Engineer: How does a nanobody grip a surface where hydrophobic strands run beside lysine-rich loops? It has to cover nonpolar side chains while accommodating the charges next door. That is the problem on the phenylacetic acid degradation protein PaaD from Bacillaceae.

The target sequence is: MNKAIFDFMSNDPFARSLGMSITSVEEGFAKLSMTVDDSMVNFHGAMHGGVIFALADSAFALASNSYGSVAVGINVSMNFIKAAMPGDKLIAEASEVSKNFKLGIYQMKVKNESGDLIATAEGMVYRKKDKFGELV

The starting nanobody is: EVKLVESGGGLVQPGGSLRLSCAASGSDSNFFLMGWYRQTPGKQRDLVADIIIYGDTDYGDSVKGRFTISRDNTKNTVYLQMNSLKPEDTAVYYCYGNNIGQPPYWGQGTQVTVSS

The predicted pose of the binder on its target:
Amino acid sequence: MNKAIFDFMSNDPFARSLGMSITSVEEGFAKLSMTVDDSMVNFHGAMHGGVIFALADSAFALASNSYGSVAVGINVSMNFIKAAMPGDKLIAEASEVSKNFKLGIYQMKVKNESGDLIATAEGMVYRKKDKFGELV
Amino acid sequence: EVKLVESGGGLVQPGGSLRLSCAASGSDSNFFLMGWYRQTPGKQRDLVADIIIYGDTDYGDSVKGRFTISRDNTKNTVYLQMNSLKPEDTAVYYCYGNNIGQPPYWGQGTQVTVSS
Repeated sequence: MNKAIFDFMSNDPFARSLGMSITSVEEGFAKLSMTVDDSMVNFHGAMHGGVIFALADSAFALASNSYGSVAVGINVSMNFIKAAMPGDKLIAEASEVSKNFKLGIYQMKVKNESGDLIATAEGMVYRKKDKFGELV
Repeated sequence: EVKLVESGGGLVQPGGSLRLSCAASGSDSNFFLMGWYRQTPGKQRDLVADIIIYGDTDYGDSVKGRFTISRDNTKNTVYLQMNSLKPEDTAVYYCYGNNIGQPPYWGQGTQVTVSS
């Protein structure tokens, strides 16, 4: 992974505000984790679906932009499988399913530490020739 | 079936302008992504410009600042305004359209020749 690309992508104030930690990023792949805190619950006391989405979306953004060319998310569809509760550590992975020079398709999975599937998602990006990590 | 029909190509002097149009017709012709590639003999097709249905755009490095892509979603038509044309812009220009989960469709191409 190019350091300038990694440094640019890792500066994400929204992801940081939710306590997300990057575990790994490779071309077309990303893995992040976070811990569910008491402020992240819906009115039923379970992890808010919006925060589950934010974790999966962050993995998606890292995986799709890992090549250093701008990739803009244009579609994400998510299934919520199992509730997560305060104190749970969640792990999101995004993997490239297919890519051509303009469009990329990614699959995301969110699991707890026990390996239970919390959510799945699929996303598509529009890939541009614009590059980031300005020192190039 | 889907058809992409290019128009507006031709011969122009260096420094001149041309406007290309590509109209999509047929079922499933409301393309999420539309745009233009060009090809010179013996070379691969290169991105000229493309545009998604929401208006975000992408340009090839050699045309950025000189060419402008736009689309009319009500007519399923994409336009390429080519200004400050150079001999290096001489090529066959291919329209293309692409939807999510489908292979791209290609037009037959239109010749643009920039010569004094």

Analyst: All the structures and shifts in binding here come from computation, with nothing measured. Numbering runs sequentially along each chain, without an antibody scheme.

At the start, the binder's CDR2 aspartates pair with target lysines: D50 and D58 with K102, and D56 with K128. Binder L33 and I52 lie against target Y126. Each mutant is built from the best design so far and compared with it.

Engineer: What does D58F do in CDR2?

Analyst: It brings a large predicted loss. Besides its salt bridge, the aspartate hydrogen-bonds to the backbone of target K129. A phenyl ring offers neither charge nor a comparable hydrogen bond, which may be why the mutant has no reliable binding pose.

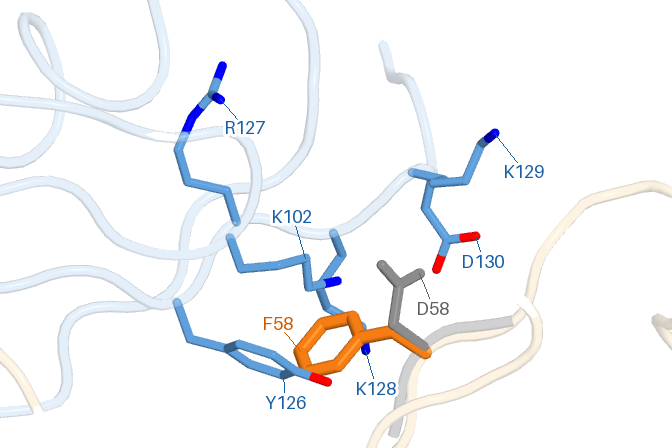
D58F is laid onto the earlier pose near target K102, Y126 and K129, with the old side chain gray, the new one orange and target residues blue. Dashes in these pictures mark polar contacts in a single prediction; the text counts only contacts that most of the models share.

Engineer: And L33F, in CDR1?

Analyst: The predicted loss is again large. Leucine sits against target K102, L103 and Y126, whereas the phenylalanine mutant cannot be placed with confidence. The ring is probably too bulky for that space.

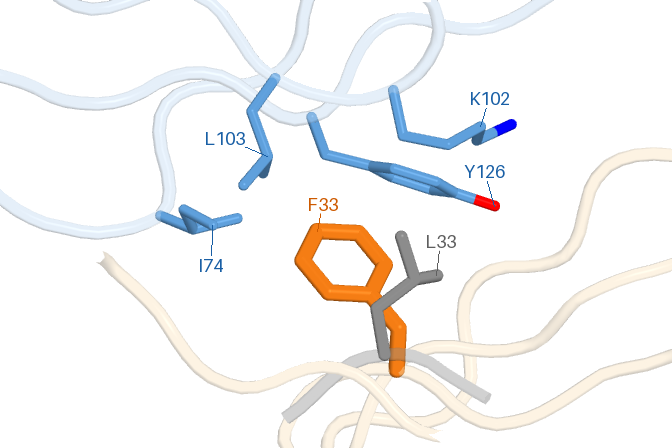
L33F is shown with target I74, K102, L103 and Y126.

Engineer: What about I52M in CDR2 with Y96W in CDR3?

Analyst: Together they give a large predicted loss. Binder I52 rests on target Y126, and Y96 only grazes target K102. The longer chain or the larger ring could cause crowding, but without a trustworthy pose neither can be singled out.

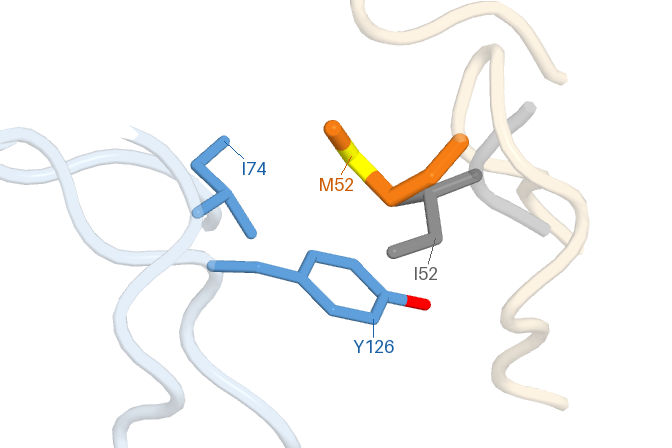
I52M appears beside target I74 and Y126.

Engineer: How do F32K in CDR1 and I100W in CDR3 fare?

Analyst: They yield a predicted gain, and both are carried forward. The lysine gives up phenylalanine's contact with target I74 and finds no stable partner. Tryptophan keeps isoleucine's contact with target M124 and extends over E122 and G123. That wider coverage plausibly helps, though the two mutations are not tested apart.

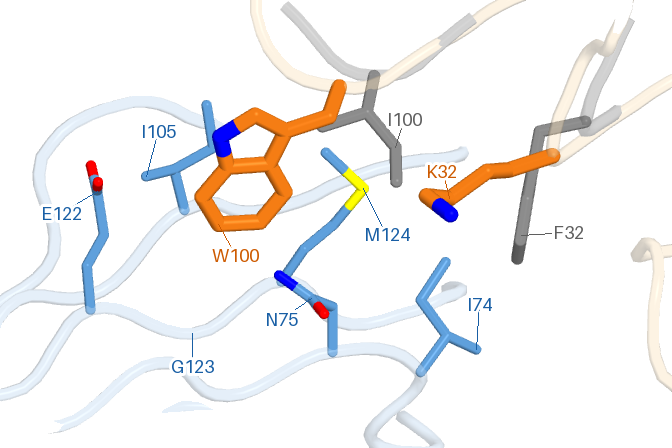
I100W and F32K are shown with target I74, E122, G123 and M124.

Engineer: Suppose CDR2 takes D50S, I52L and Y59R.

Analyst: A large loss is predicted, with no dependable pose. Binder D50 pairs with target K102 and hydrogen-bonds to Y126, so removing its charge is a likely cause. However, the mutant also reshapes position 52 against that tyrosine and puts an arginine near target K129.

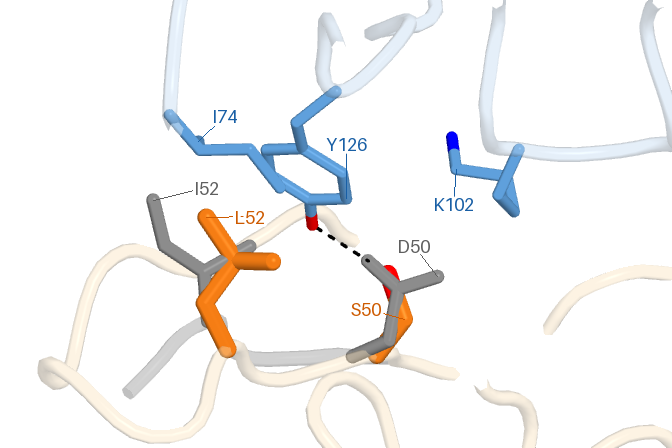
D50S and I52L are drawn with target I74, K102 and Y126.

Engineer: What happens with D50N, D56L and D58S?

Analyst: That mutant shows a large predicted loss and settles into no convincing complex. It neutralizes the aspartates facing target K102 and K128. This suggests that some of that charge matters, without showing which aspartate is needed.

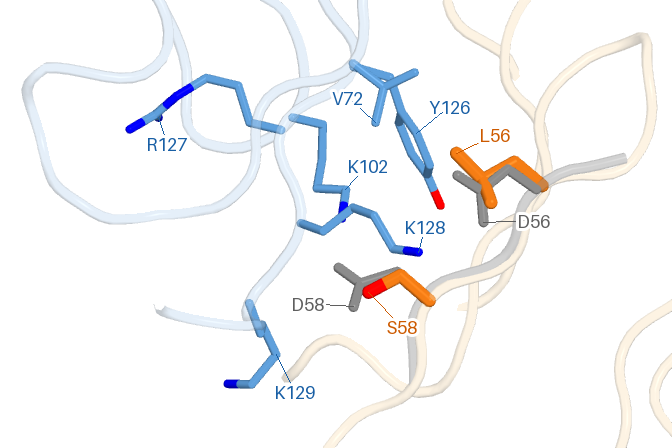
D58S and D56L are overlaid on the earlier pose near target K102, Y126 and K128.

Engineer: And I52T with D56F?

Analyst: The result is a predicted loss. Threonine still touches target Y126, while phenylalanine trades the salt bridge to target K128 for packing on V72 and I74. Binder Y54 also reaches I74, but binder T57 loses its backbone hydrogen bond to K128. The added packing apparently fails to repay the polar contacts here.

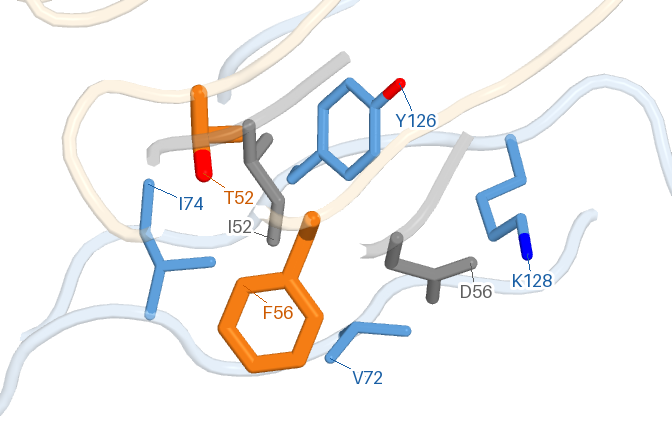
D56F and I52T appear with target V72, I74, Y126 and K128.

Engineer: What if I52T and D56F come with W100P?

Analyst: Now there is a predicted gain, and all three enter the best design so far. Proline keeps target M124 but leaves E122 and G123 for the hydrophobic L103 and I105. Binder F56 again covers target V72, I74 and Y126. In the framework, D61 gains a salt bridge to target K129 as K64 loses one to target D130.

Only W100P separates this mutant from the previous one, so proline makes the difference in this background. Its compact, rigid ring may seat CDR3 in a way that suits the altered CDR2.

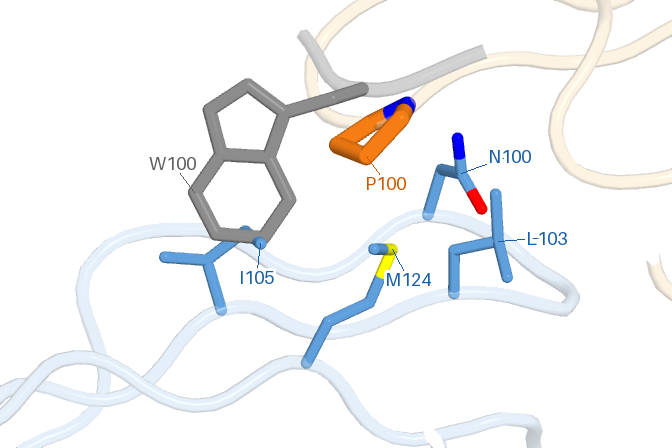
W100P is shown near target L103, I105 and M124, with the old binder laid onto the new pose.

Engineer: How about T57D in CDR2, with G101E and P104G in CDR3?

Analyst: They lead to a predicted loss. Position 57 gives up its backbone hydrogen bond to target K128, and glycine loses proline's packing on target F101. The glutamate merely brushes target S98, seemingly offering little in return.

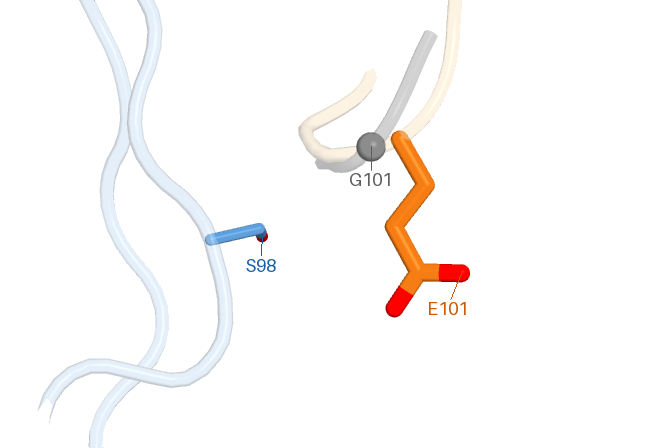
The binder's G101E is drawn beside target S98.

Engineer: What does L33V do?

Analyst: It produces a predicted gain and is kept. Valine touches the same target residues as leucine: K102, L103 and Y126. Around it, binder K32 now meets L103, Y96 meets K102, and N98 moves its hydrogen bond from target N100 to the K102 backbone. A smaller side chain may let its neighbors approach, which also fits the result for phenylalanine.

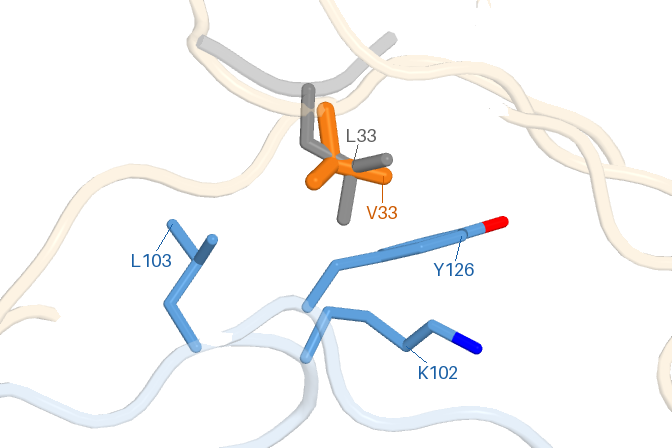
L33V is shown against target K102, L103 and Y126.

Engineer: And F56I together with T57V?

Analyst: Predicted binding is essentially unchanged, so neither is adopted. Isoleucine keeps target Y126 but lets go of V72 and I74, and position 57 loses its backbone bond to target K128. Even the salt bridge from binder D58 to target K102 disappears. The contacts do not explain why this costs so little.

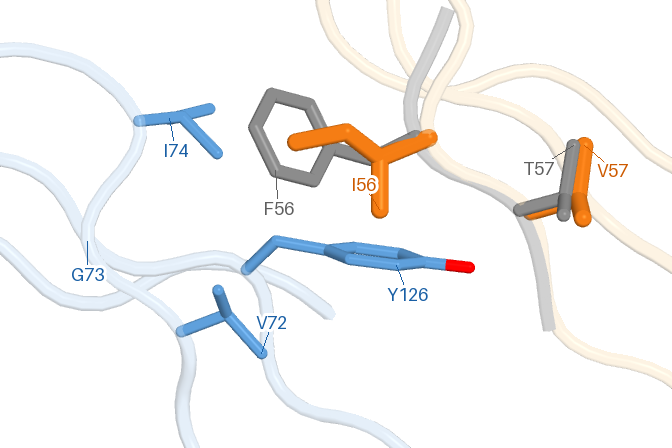
F56I and T57V appear with target V72, G73, I74 and Y126.

Engineer: What comes of D50Y, T52S and P100A?

Analyst: A large predicted loss follows, and the pose becomes uncertain. Tyrosine puts a bulky neutral ring where aspartate pairs with target K102. The other mutations trim side chains that touch target Y126 and the L103, I105 and M124 patch. Any of them could contribute.

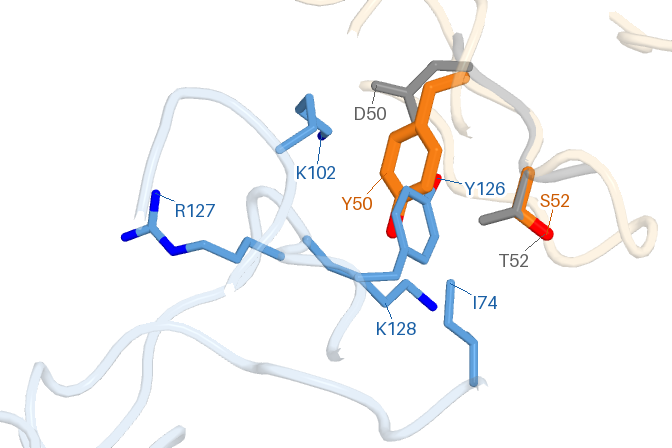
D50Y and T52S are laid onto the earlier pose near target I74, K102 and Y126.

Engineer: How does CDR2 take Y54F and D58K?

Analyst: With a large predicted loss and no credible placement. Y54F retains the ring that lies on target I74, whereas D58K puts a positive charge among target K102, K128 and K129. Repulsion is the likelier explanation, although it is not isolated.

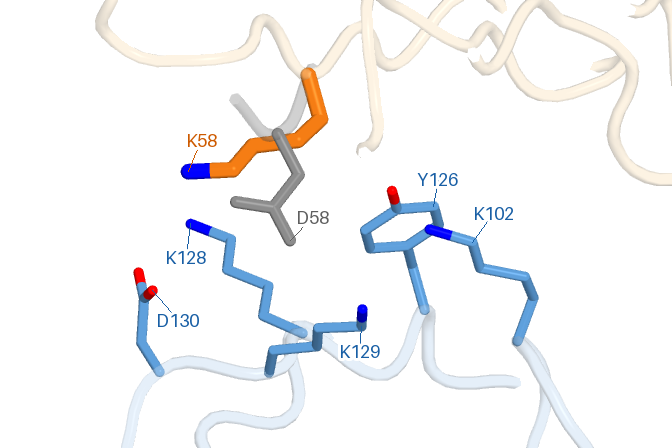
D58K is shown among target K102, Y126, K128, K129 and D130.

Engineer: What about V33I with Y59F?

Analyst: This pair gives a predicted loss. Isoleucine keeps valine's partners, but binder Y96 loses its packing on target K102, N98 its bond to that residue's backbone, and D50 its backbone bond to target Y126. Extra bulk at 33 may undo the close fit. Y59F, which loses a faint contact with target K129, could also play a part.

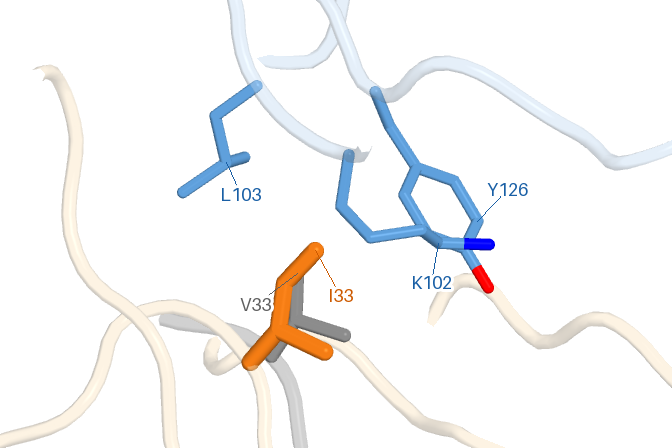
V33I is drawn with target K102, L103 and Y126.

Engineer: Suppose the mutations are F56V, D58H and N98W.

Analyst: The prediction is a large loss, with no well-defined complex. Valine has less surface to offer target V72 and I74, histidine removes a negative charge beside K102, and tryptophan replaces a small amide bonded to that lysine's backbone. Their effects cannot be separated.

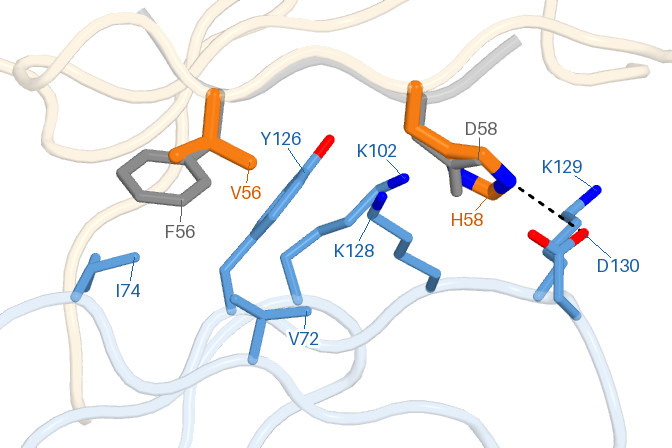
D58H and F56V appear near target V72, I74, K102 and Y126.

Engineer: And F56Y with D58Y?

Analyst: That is a predicted loss. Binder Y56 keeps the ring's packing and adds a hydrogen bond to target K128. Binder Y58 bonds to target D130 but gives up the K102 salt bridge and the K129 backbone bond, and binder D61 loses its salt bridge too. The new hydrogen bonds may help preserve a pose, which D58F lacks, without making up for the lost charge pairs.

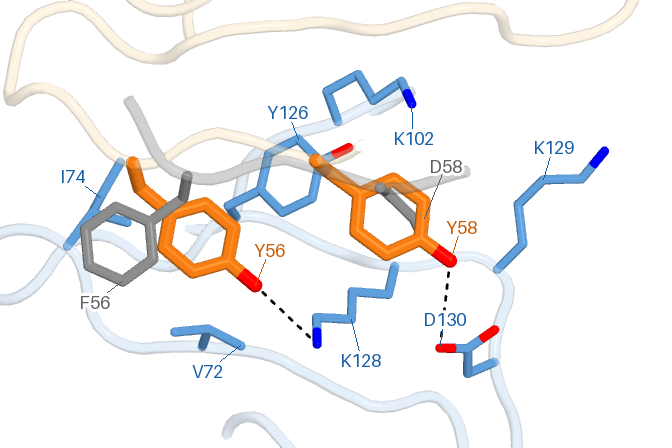
D58Y and F56Y are shown with target K102, Y126, K128, K129 and D130.

Engineer: What does Y59N do alone?

Analyst: It leaves predicted binding about level and is not retained. Tyrosine and asparagine both only skim target K129, so this side chain seems to contribute little.

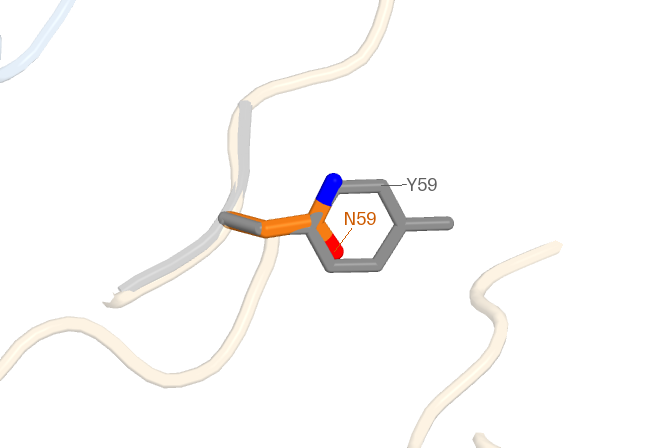
Y59N is shown with no target residue close enough to draw.

Engineer: And I51Y, in CDR2?

Analyst: A loss is predicted. Either residue hardly reaches target Y126, yet the neighboring binder D50 loses its backbone hydrogen bond to it. The larger side chain may disturb CDR2 from within.

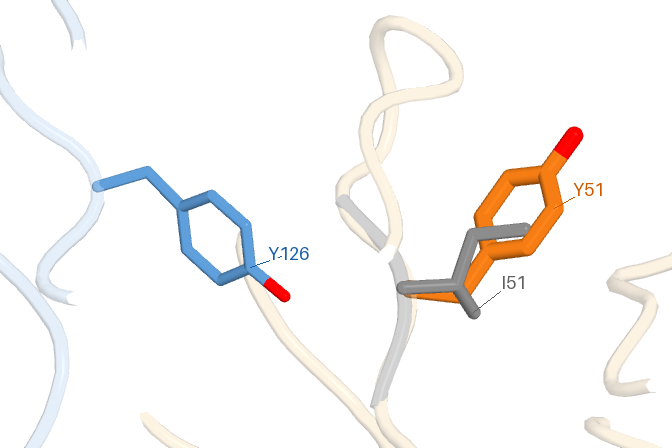
I51Y is drawn near target Y126.

Engineer: Which design comes out best overall?

Analyst: The one carrying F32K, L33V, I52T, D56F and I100P. It shows a large predicted gain over the start and has a confidently modelled interface.

Its sequence is: EVKLVESGGGLVQPGGSLRLSCAASGSDSNFKVMGWYRQTPGKQRDLVADITIYGFTDYGDSVKGRFTISRDNTKNTVYLQMNSLKPEDTAVYYCYGNNPGQPPYWGQGTQVTVSS

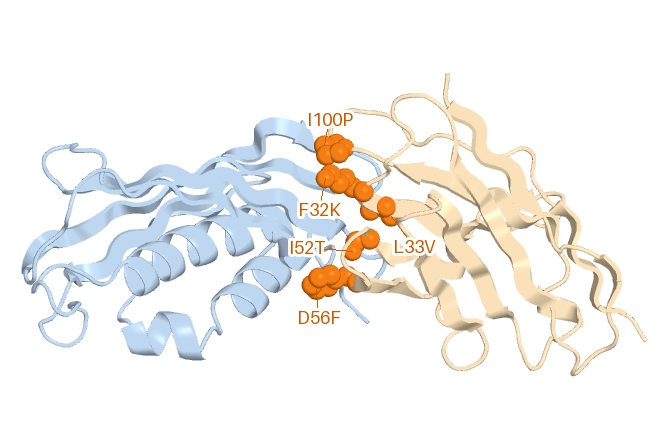
The whole final complex has the target in pale blue and the binder in pale orange, with side chains that differ from the start as orange spheres.

Engineer: So what does this target want from a binder?

Analyst: The predictions favor aspartates at binder positions 50 and 58, facing target K102, with backbone hydrogen bonds running along target Y126 and K128. Every mutant replacing either aspartate shows a predicted loss, though only position 58 is tested alone.

Around that charged center, they favor closely fitted hydrophobic contacts: a small valine at 33 against target L103 and Y126, and proline at 100 on target L103, I105 and M124. With that proline present, threonine at 52 and phenylalanine at 56 are accommodated, and isoleucine at 56 does about as well when paired with T57V. Binder Y37, Y96, P104 and W106 complete the interface around target F101.

The predictions argue against extra bulk at 33 or 51, and against neutral or positive replacements for the two aspartates that face target K102.